The starting design is a 71-residue minibinder against a DUF1834 family protein from Moraxellaceae. It lays its third helix across strands of the target, with its first two helices flanking the contact and its tail reaching a target loop. The structures and all effects on binding described here are computed, and are best read as plausible estimates rather than measurements.

Target sequence: MSTLEYFAVEPILVDHIKTNVDGLIDVDTPFSIEEMLDNRNNAPSVSLIWYGERFSEQVGRDNRTKSIQYDQWLVVLKINDTCAQSVDTHSIRALADPYIMQLHDCMMGFNPELKGYGRFDKTASPVTNGSDSGFAYFPFMFEILRKI

Starting design: MKIKDLTPEELEEAKAAVLRQAERYGLNVTPEEVDEEFERKEDEEIPAESRNPLGVASQVRSFLDERDFNQ

A model of the two together, with the target as the first chain:
Amino acid sequence: MSTLEYFAVEPILVDHIKTNVDGLIDVDTPFSIEEMLDNRNNAPSVSLIWYGERFSEQVGRDNRTKSIQYDQWLVVLKINDTCAQSVDTHSIRALADPYIMQLHDCMMGFNPELKGYGRFDKTASPVTNGSDSGFAYFPFMFEILRKI
Amino acid sequence: MKIKDLTPEELEEAKAAVLRQAERYGLNVTPEEVDEEFERKEDEEIPAESRNPLGVASQVRSFLDERDFNQ
């Protein structure tokens, strides 16, 4: 199937996460981390945020330099945390754990079966864990090769 | 910092991550093939945000995607 839309993978990711991570109330697609924080009224849930493109200058198998594009998607698990300043965060991590495990199980190596795409895999997140206004946020970065 | 500047421990962890990625893709990739790819890329720079074994594995994994690319 040819890819007619730049963000054709987004609805695929939404459906994939909804199907494979049990117990989520919602999977939403805020425009940015700022918008996610403004719209945080549902938990446990996942926000899917397009984080942009990363370009890697690499020497290909034909010994020519090429620019390889990776599309980056920030996947943020949101868990209720009514005590944002709690000194005992073990219970929050224990609550998040089954969602985190299911999310990684379904995302690691996920093939969206779109022409021009590779597979999703995890990379280092530029965003750290945090809590705000009664929610704990667990961000994970997944990226996928896309032919320019 | 270049891929060849990694400590032995960092390098082995990154290689192991690439092998795990290959296994998830269902690809028959040997440790020797991974070693060769890291050597081929040894002079590539590692972006500051990727200076950890998982970030390095992501930088090297493109050869897996080329073998498994959706047509």

On the third helix, binder Ser58 hydrogen-bonds to target Arg54 and Glu143, binder Arg61 and Asp65 to the backbone of target Arg119, and binder Ser62 to target Gln58. The first helix gathers around target Asp121, while the second meets the stretch from target Gln58 to Arg61. In the tail, binder Phe69 rests against target Gly116, Tyr117, Leu145 and Lys147, and binder Asn70 hydrogen-bonds to the target loop. Each design below is made from the current lead, initially this starting design, and compared with it.

The first design has serine in place of Asp68 and tyrosine in place of Phe69, and its predicted binding is improved. At the end of the third helix, Asp68 forms a salt bridge with target Arg119, whereas the serine has no lasting contact. The tyrosine keeps the ring against target Gly116, Leu145 and Lys147 but leaves Tyr117. Elsewhere, binder Ser58 gains a hydrogen bond to target Thr123, binder Arg61 a salt bridge to target Glu143, and binder Asp65 a hydrogen bond to target Tyr70, while binder Tyr25 and Arg40 lose contacts. The helix may be better seated, though this comparison cannot credit either edit alone. Both are carried forward in the current lead.

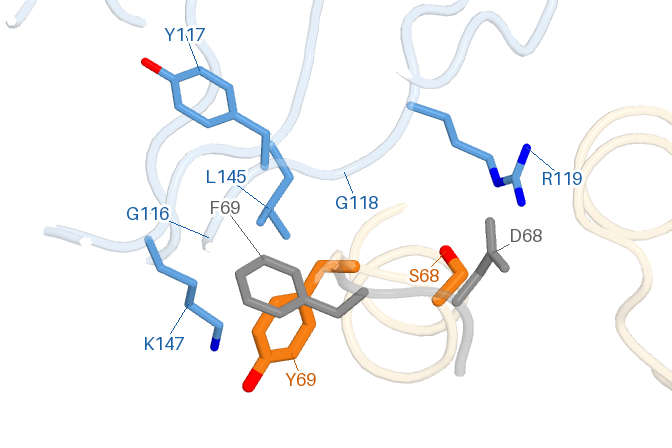
Serine in place of Asp68 and tyrosine in place of Phe69 near target Gly116, Arg119, Leu145 and Lys147, with old side chains gray, new ones orange and target residues blue. Dashes in these pictures mark polar contacts in a single prediction; the discussion ignores those that don't recur across predictions.

With aspartate in place of Glu66, the design is a much poorer predicted binder. In the current lead, this third-helix glutamate lies against target Gln58 and Ile68 and pairs with target Lys147. The variant has no reliable placement on the target. Aspartate keeps the charge but is a carbon shorter, which suggests that reach matters here.

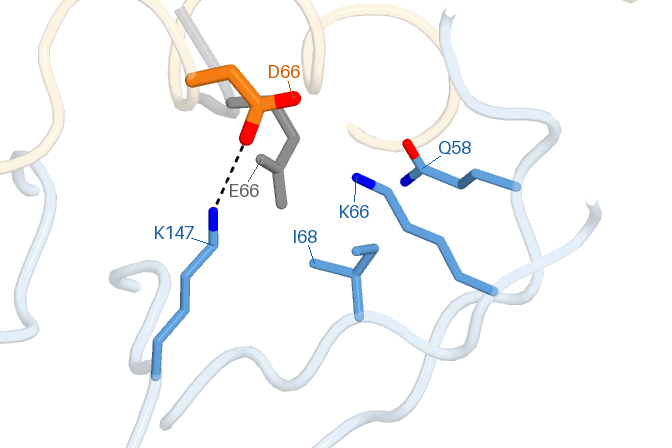
Aspartate in place of Glu66, with target Gln58, Lys66, Ile68 and Lys147.

Alanine in place of Glu36 is computed to be unfavorable. The binding arrangement becomes uncertain, even though this second-helix glutamate has no persistent contact with the target. The contacts do not explain the result.

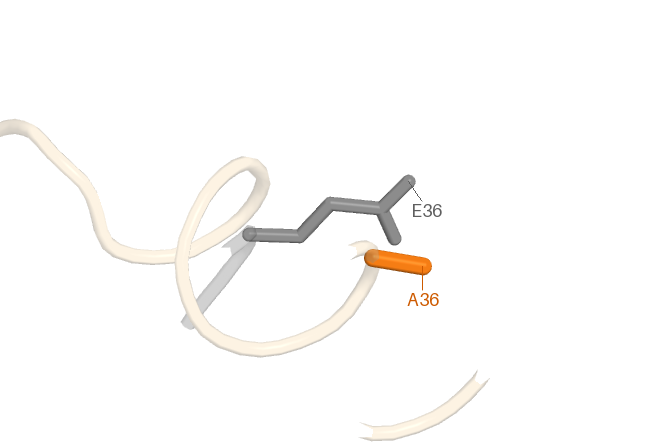
Alanine in place of Glu36, with no target residue near enough to draw.

Putting leucine in place of Gly55 is predicted to destabilize the complex severely. The glycine, early in the third helix, only grazes target Thr123 and Ala124, and with leucine the binder cannot be placed convincingly. The absence of a side chain probably lets the helix approach closely, leaving little room for a branched hydrocarbon.

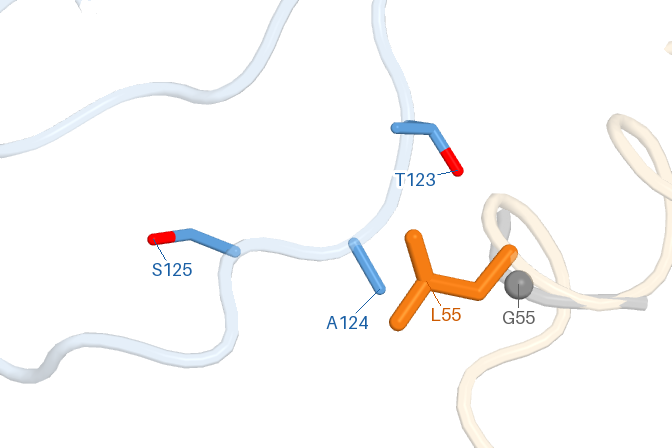
Leucine in place of Gly55, overlaid on the earlier pose, with target Thr123, Ala124 and Ser125.

When the design has asparagine in place of Asp65, predicted binding is far weaker. From the third helix, the aspartate hydrogen-bonds to target Tyr70 and sits against both that residue and Leu145. Asparagine is almost the same size, yet yields no dependable complex. The likely difference is the carboxylate, a stronger hydrogen-bond acceptor than a neutral amide.

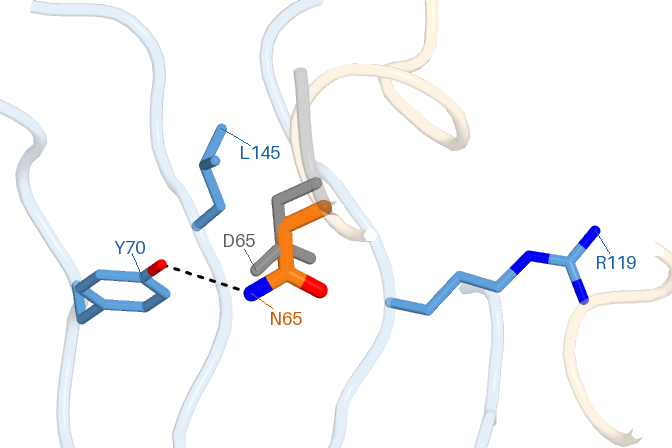
Asparagine in place of Asp65, with target Tyr70, Arg119 and Leu145.

Glycine in place of Glu66 sharply reduces predicted binding. It removes the side chain that lies along target Gln58 and Ile68 and reaches Lys147, and the binder's position is left in doubt. Glycine may also loosen the helix, but the aspartate result suggests that shortening this side chain is costly enough.

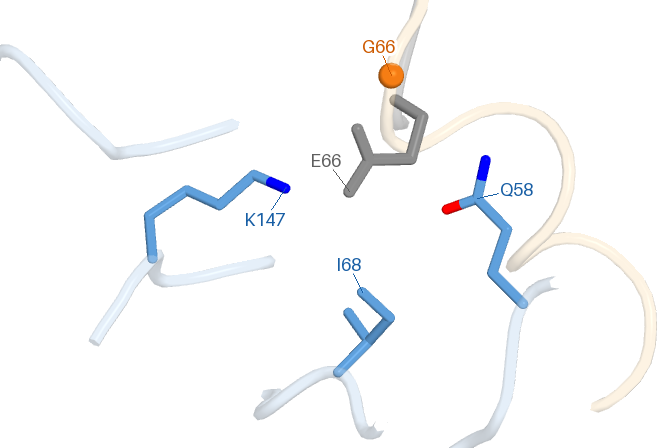
Glycine in place of Glu66, overlaid on the earlier pose, with target Gln58, Ile68 and Lys147.

A design with methionine in place of Arg61 is computed to be highly unfavorable. This binder arginine, midway along the third helix, leans on target Tyr70, hydrogen-bonds to the backbone of target Arg119 and forms a salt bridge with target Glu143. Methionine is long and flexible but has neither the charge nor the hydrogen-bond donors, which probably explains why no credible binding mode emerges.

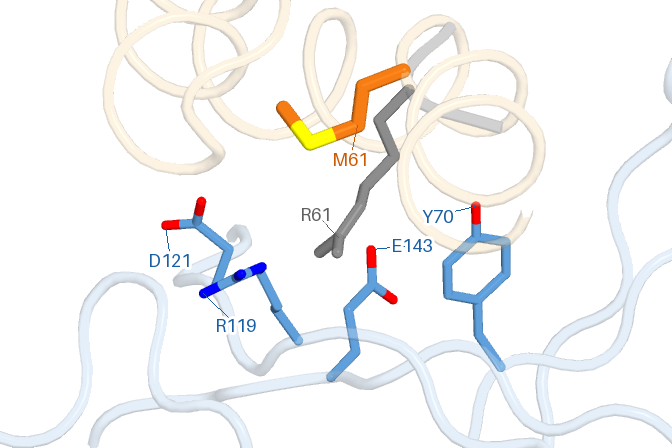
Methionine in place of Arg61, overlaid on the earlier pose, with target Tyr70, Arg119, Asp121 and Glu143.

With glutamate in place of Ser58, predicted binding falls steeply. The small binder serine hydrogen-bonds to target Arg54, Thr123 and Glu143, whereas the variant has no trustworthy position. Glutamate might seem a partner for Arg54, but it probably crowds the site and brings negative charge too close to Glu143.

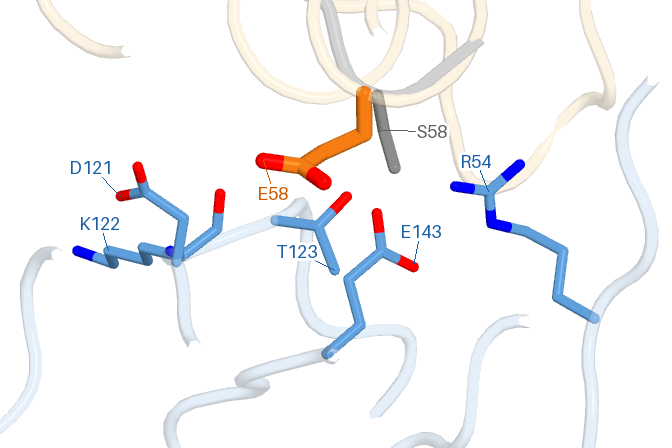
Glutamate in place of Ser58, overlaid on the earlier pose, with target Arg54, Thr123 and Glu143.

The next design combines glycine in place of Ser62 with asparagine in place of Asp65, and is a far poorer predicted binder. The original residues, about a helical turn apart, both touch target Tyr70, and the variant's placement is unreliable. Since the asparagine is very unfavorable by itself, the glycine's effect cannot be judged.

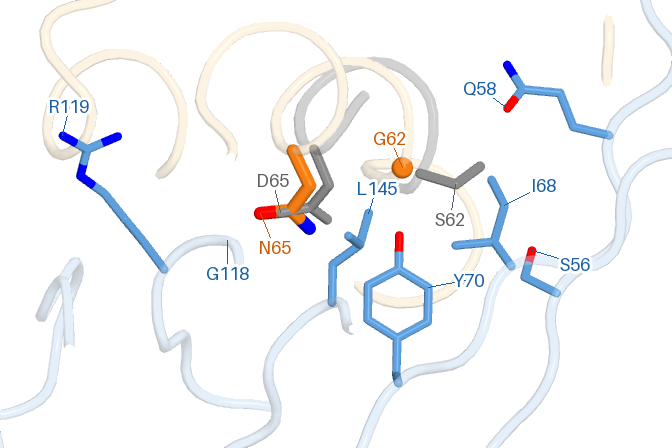
Glycine in place of Ser62 and asparagine in place of Asp65, with target Gln58, Tyr70, Arg119 and Leu145.

Tyrosine in place of Phe63 is predicted to destabilize the complex greatly. This third-helix phenylalanine makes only glancing contact with target Gln58, yet adding a hydroxyl leaves the binding mode unresolved. So little contact does not account for the loss; the ring may instead serve the binder's own packing.

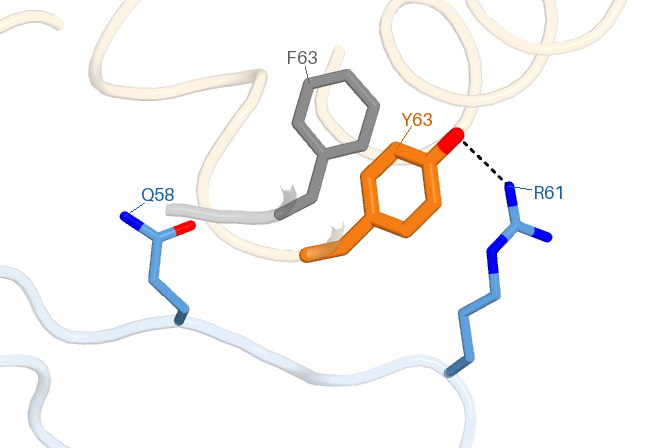
Tyrosine in place of Phe63, with target Gln58 and Arg61.

For lysine in place of Arg40 together with alanine in place of Asp65, predicted binding is much weaker. Arg40, on the second helix, only brushes target Gln58 and Val59, and lysine preserves its charge. Alanine cannot make the aspartate's hydrogen bond to target Tyr70, so it is the likelier reason that the complex becomes uncertain, although the edits are not separated.

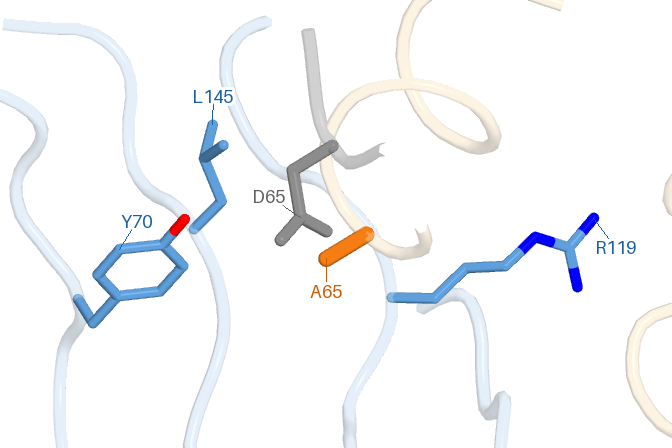
Alanine in place of Asp65, with target Tyr70, Arg119 and Leu145.

Threonine in place of Ser58 reduces predicted binding. It retains a hydroxyl that could in principle serve target Arg54, Thr123 and Glu143, but the design has no secure placement. The penalty is smaller than with glutamate, consistent with a tight polar site where even an added methyl group is awkward.

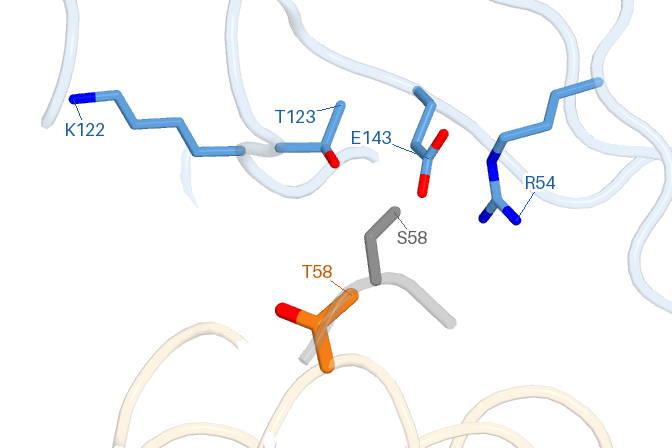
Threonine in place of Ser58, with target Arg54, Lys122, Thr123 and Glu143.

Serine in place of Asp65 is computed to be very unfavorable. No convincing complex replaces the one in which the aspartate meets target Tyr70 and Leu145. Serine can hydrogen-bond, but it is shorter and uncharged. Together with asparagine, it suggests that polarity alone is insufficient here.

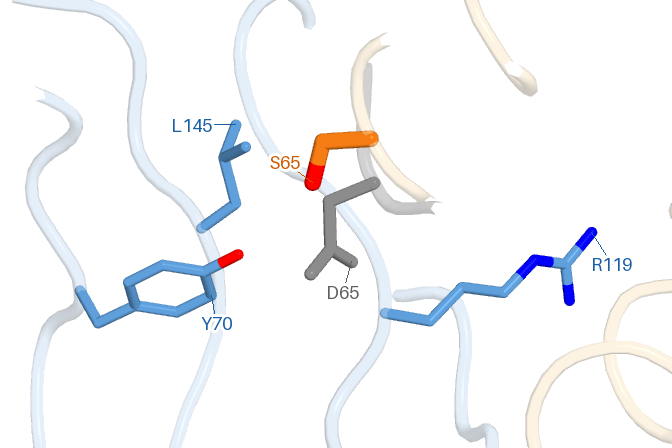
Serine in place of Asp65, overlaid on the earlier pose, with target Tyr70, Arg119 and Leu145.

With arginine in place of Glu44, predicted binding is far stronger. The glutamate, in the loop after the second helix, scarcely reaches target Glu57. The arginine hydrogen-bonds to target Ser56 and to the backbone of Glu57. Binder Lys41 also picks up a hydrogen bond to target Gln58, while binder Tyr69 slips off target Leu145. A long hydrogen-bond donor appears to suit this strand, and removing a negative charge near Glu57 may help too. This design becomes the current lead, with Arg44 joining Ser68 and Tyr69.

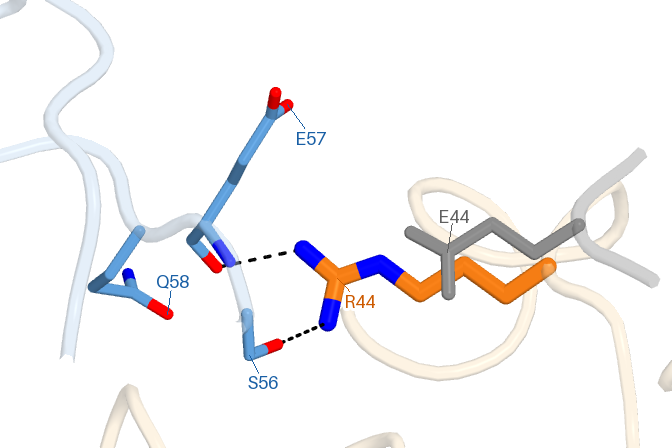
Arginine in place of Glu44, with target Ser56, Glu57 and Gln58.

Phenylalanine in place of Arg61 makes a much poorer predicted binder. The binder arginine lies on target Tyr70, bonds to the backbones of target Arg119 and Glu143, and pairs with the Glu143 side chain. A ring could pack against Tyr70, but the variant cannot be positioned reliably. As with methionine, hydrophobic bulk seems no substitute for the charged, hydrogen-bonding tip.

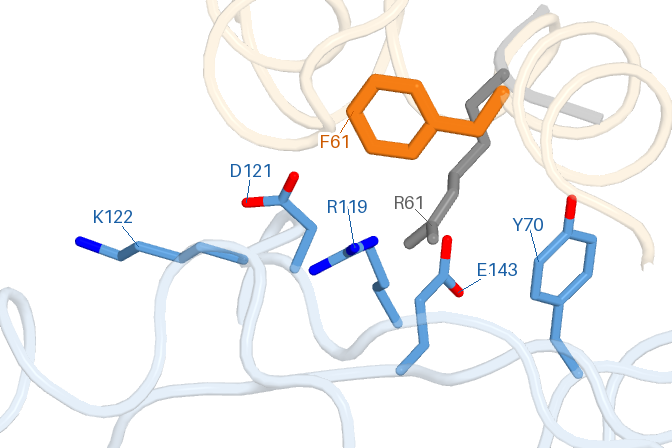
Phenylalanine in place of Arg61, overlaid on the earlier pose, with target Tyr70, Arg119 and Glu143.

When histidine stands in place of Arg44, predicted binding is greatly reduced. The hydrogen bonds to target Ser56 and Glu57 disappear, and the histidine holds no lasting contact. Binder Arg40 gains a bond to the backbone of target Val59, but binder Arg61 loses its salt bridge to target Glu143, and binder Ser62 and Phe63 lose hydrogen bonds to target Glu57 and Gln58, respectively. Shorter and mostly neutral, histidine suggests that removing glutamate's charge is not enough, and that arginine's reach and positive charge contribute.

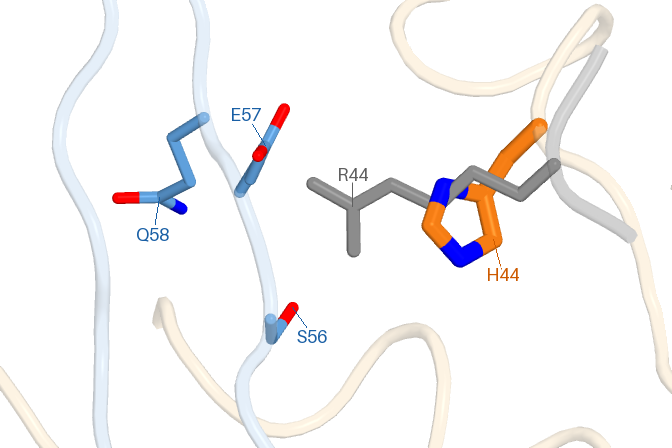
Histidine in place of Arg44, with target Ser56, Glu57 and Gln58.

Glutamate in place of Asn70 is predicted to destabilize the complex markedly. This asparagine in the binder's tail nestles against target Glu113 and Leu114 and hydrogen-bonds to Asn111 and the backbones of Leu114 and Tyr117, while its own backbone pairs with Gly116 and Tyr117. The variant's binding mode is uncertain. Glutamate is longer, lacks a side-chain donor and brings like charge toward Glu113, any of which could spoil the fit.

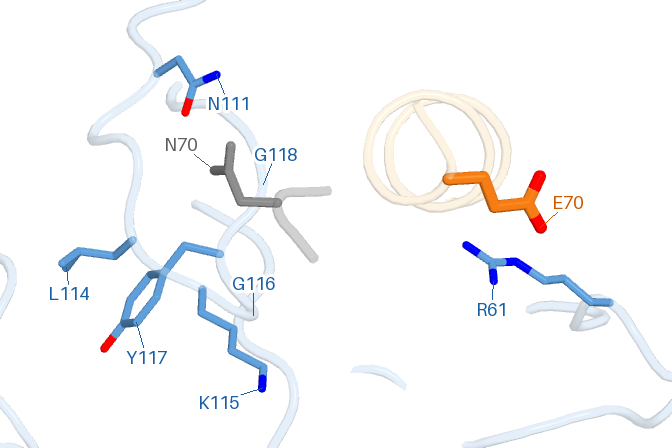
Glutamate in place of Asn70, overlaid on the earlier pose, with target Asn111, Leu114, Gly116 and Tyr117.

Restoring phenylalanine in place of Tyr69 leaves predicted binding much weaker. The tyrosine touches target Gly116 and Lys147, and phenylalanine adds Tyr117, Gly118 and Leu145. However, binder Ser62 loses its hydrogen bond to the backbone of target Glu57, binder Asp65 its packing against target Tyr70, and binder Glu66 its packing against target Gln58. The more hydrophobic ring may settle in at the expense of the third helix. This comparison isolates tyrosine's advantage, at least with Arg44 and Ser68 present.

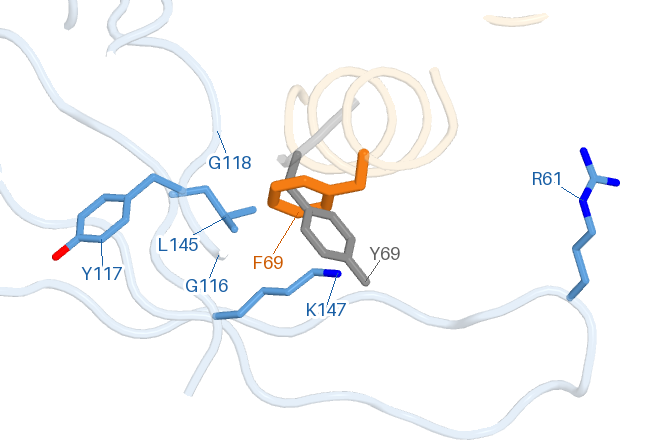
Phenylalanine in place of Tyr69, with target Gly116, Tyr117, Gly118, Leu145 and Lys147.

A design with tyrosine in place of Ser58 is computed to be strongly unfavorable. The serine sits close to target Arg54 and hydrogen-bonds to Thr123 and Glu143, and the variant finds no dependable placement. Tyrosine carries its hydroxyl at the far end of a large ring, so, like glutamate and threonine, it is probably too big for the site.

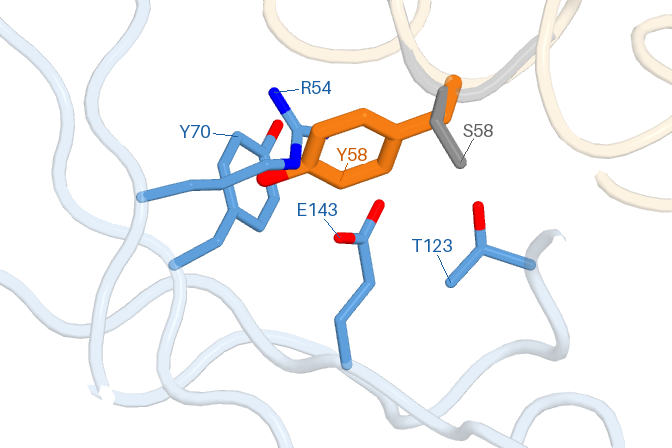
Tyrosine in place of Ser58, overlaid on the earlier pose, with target Arg54, Tyr70, Thr123 and Glu143.

The best design overall has arginine in place of Glu44, serine in place of Asp68 and tyrosine in place of Phe69. It is a far better predicted binder than the starting design, and its interface is modelled with confidence.

Final design: MKIKDLTPEELEEAKAAVLRQAERYGLNVTPEEVDEEFERKEDREIPAESRNPLGVASQVRSFLDERSYNQ

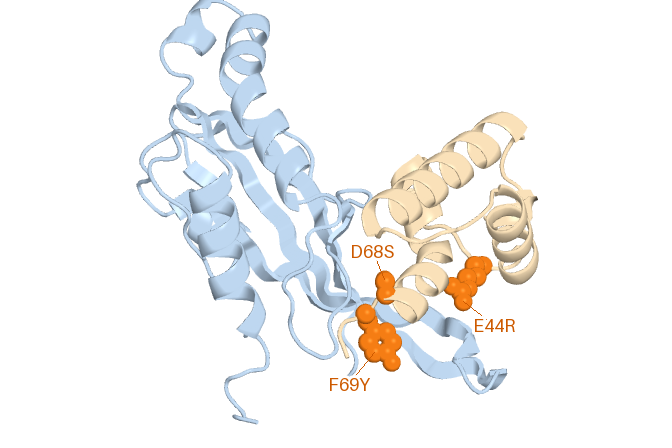
The whole final complex, with the target pale blue, the binder pale orange and side chains that differ from the start as orange spheres.

For this target, the predictions favor a closely fitted, largely polar helix face. Binder position 58 needs a small hydroxyl, as in serine, beside target Thr123 and Glu143, and position 61 an arginine to engage target Glu143 and the Arg119 backbone. Position 65 suits aspartate against target Tyr70, and position 66 a glutamate long enough to reach target Lys147. Around this helix, they favor arginine at binder position 44 for target Ser56 and Glu57, tyrosine at 69, and asparagine at 70 for the target loop from Asn111 to Tyr117. Serine at 68 is retained, though its own contribution is unknown.

The predictions argue against added bulk at binder positions 55 and 58, hydrophobic replacements at 61, loss of charge at 65, shorter side chains at 66, and glutamate at 44 or 70. They also favor leaving binder Glu36 and Phe63 alone, although neither makes much contact with the target. Extra packing by a single residue, as with phenylalanine at 69, is best avoided when it comes with lost contacts along the third helix.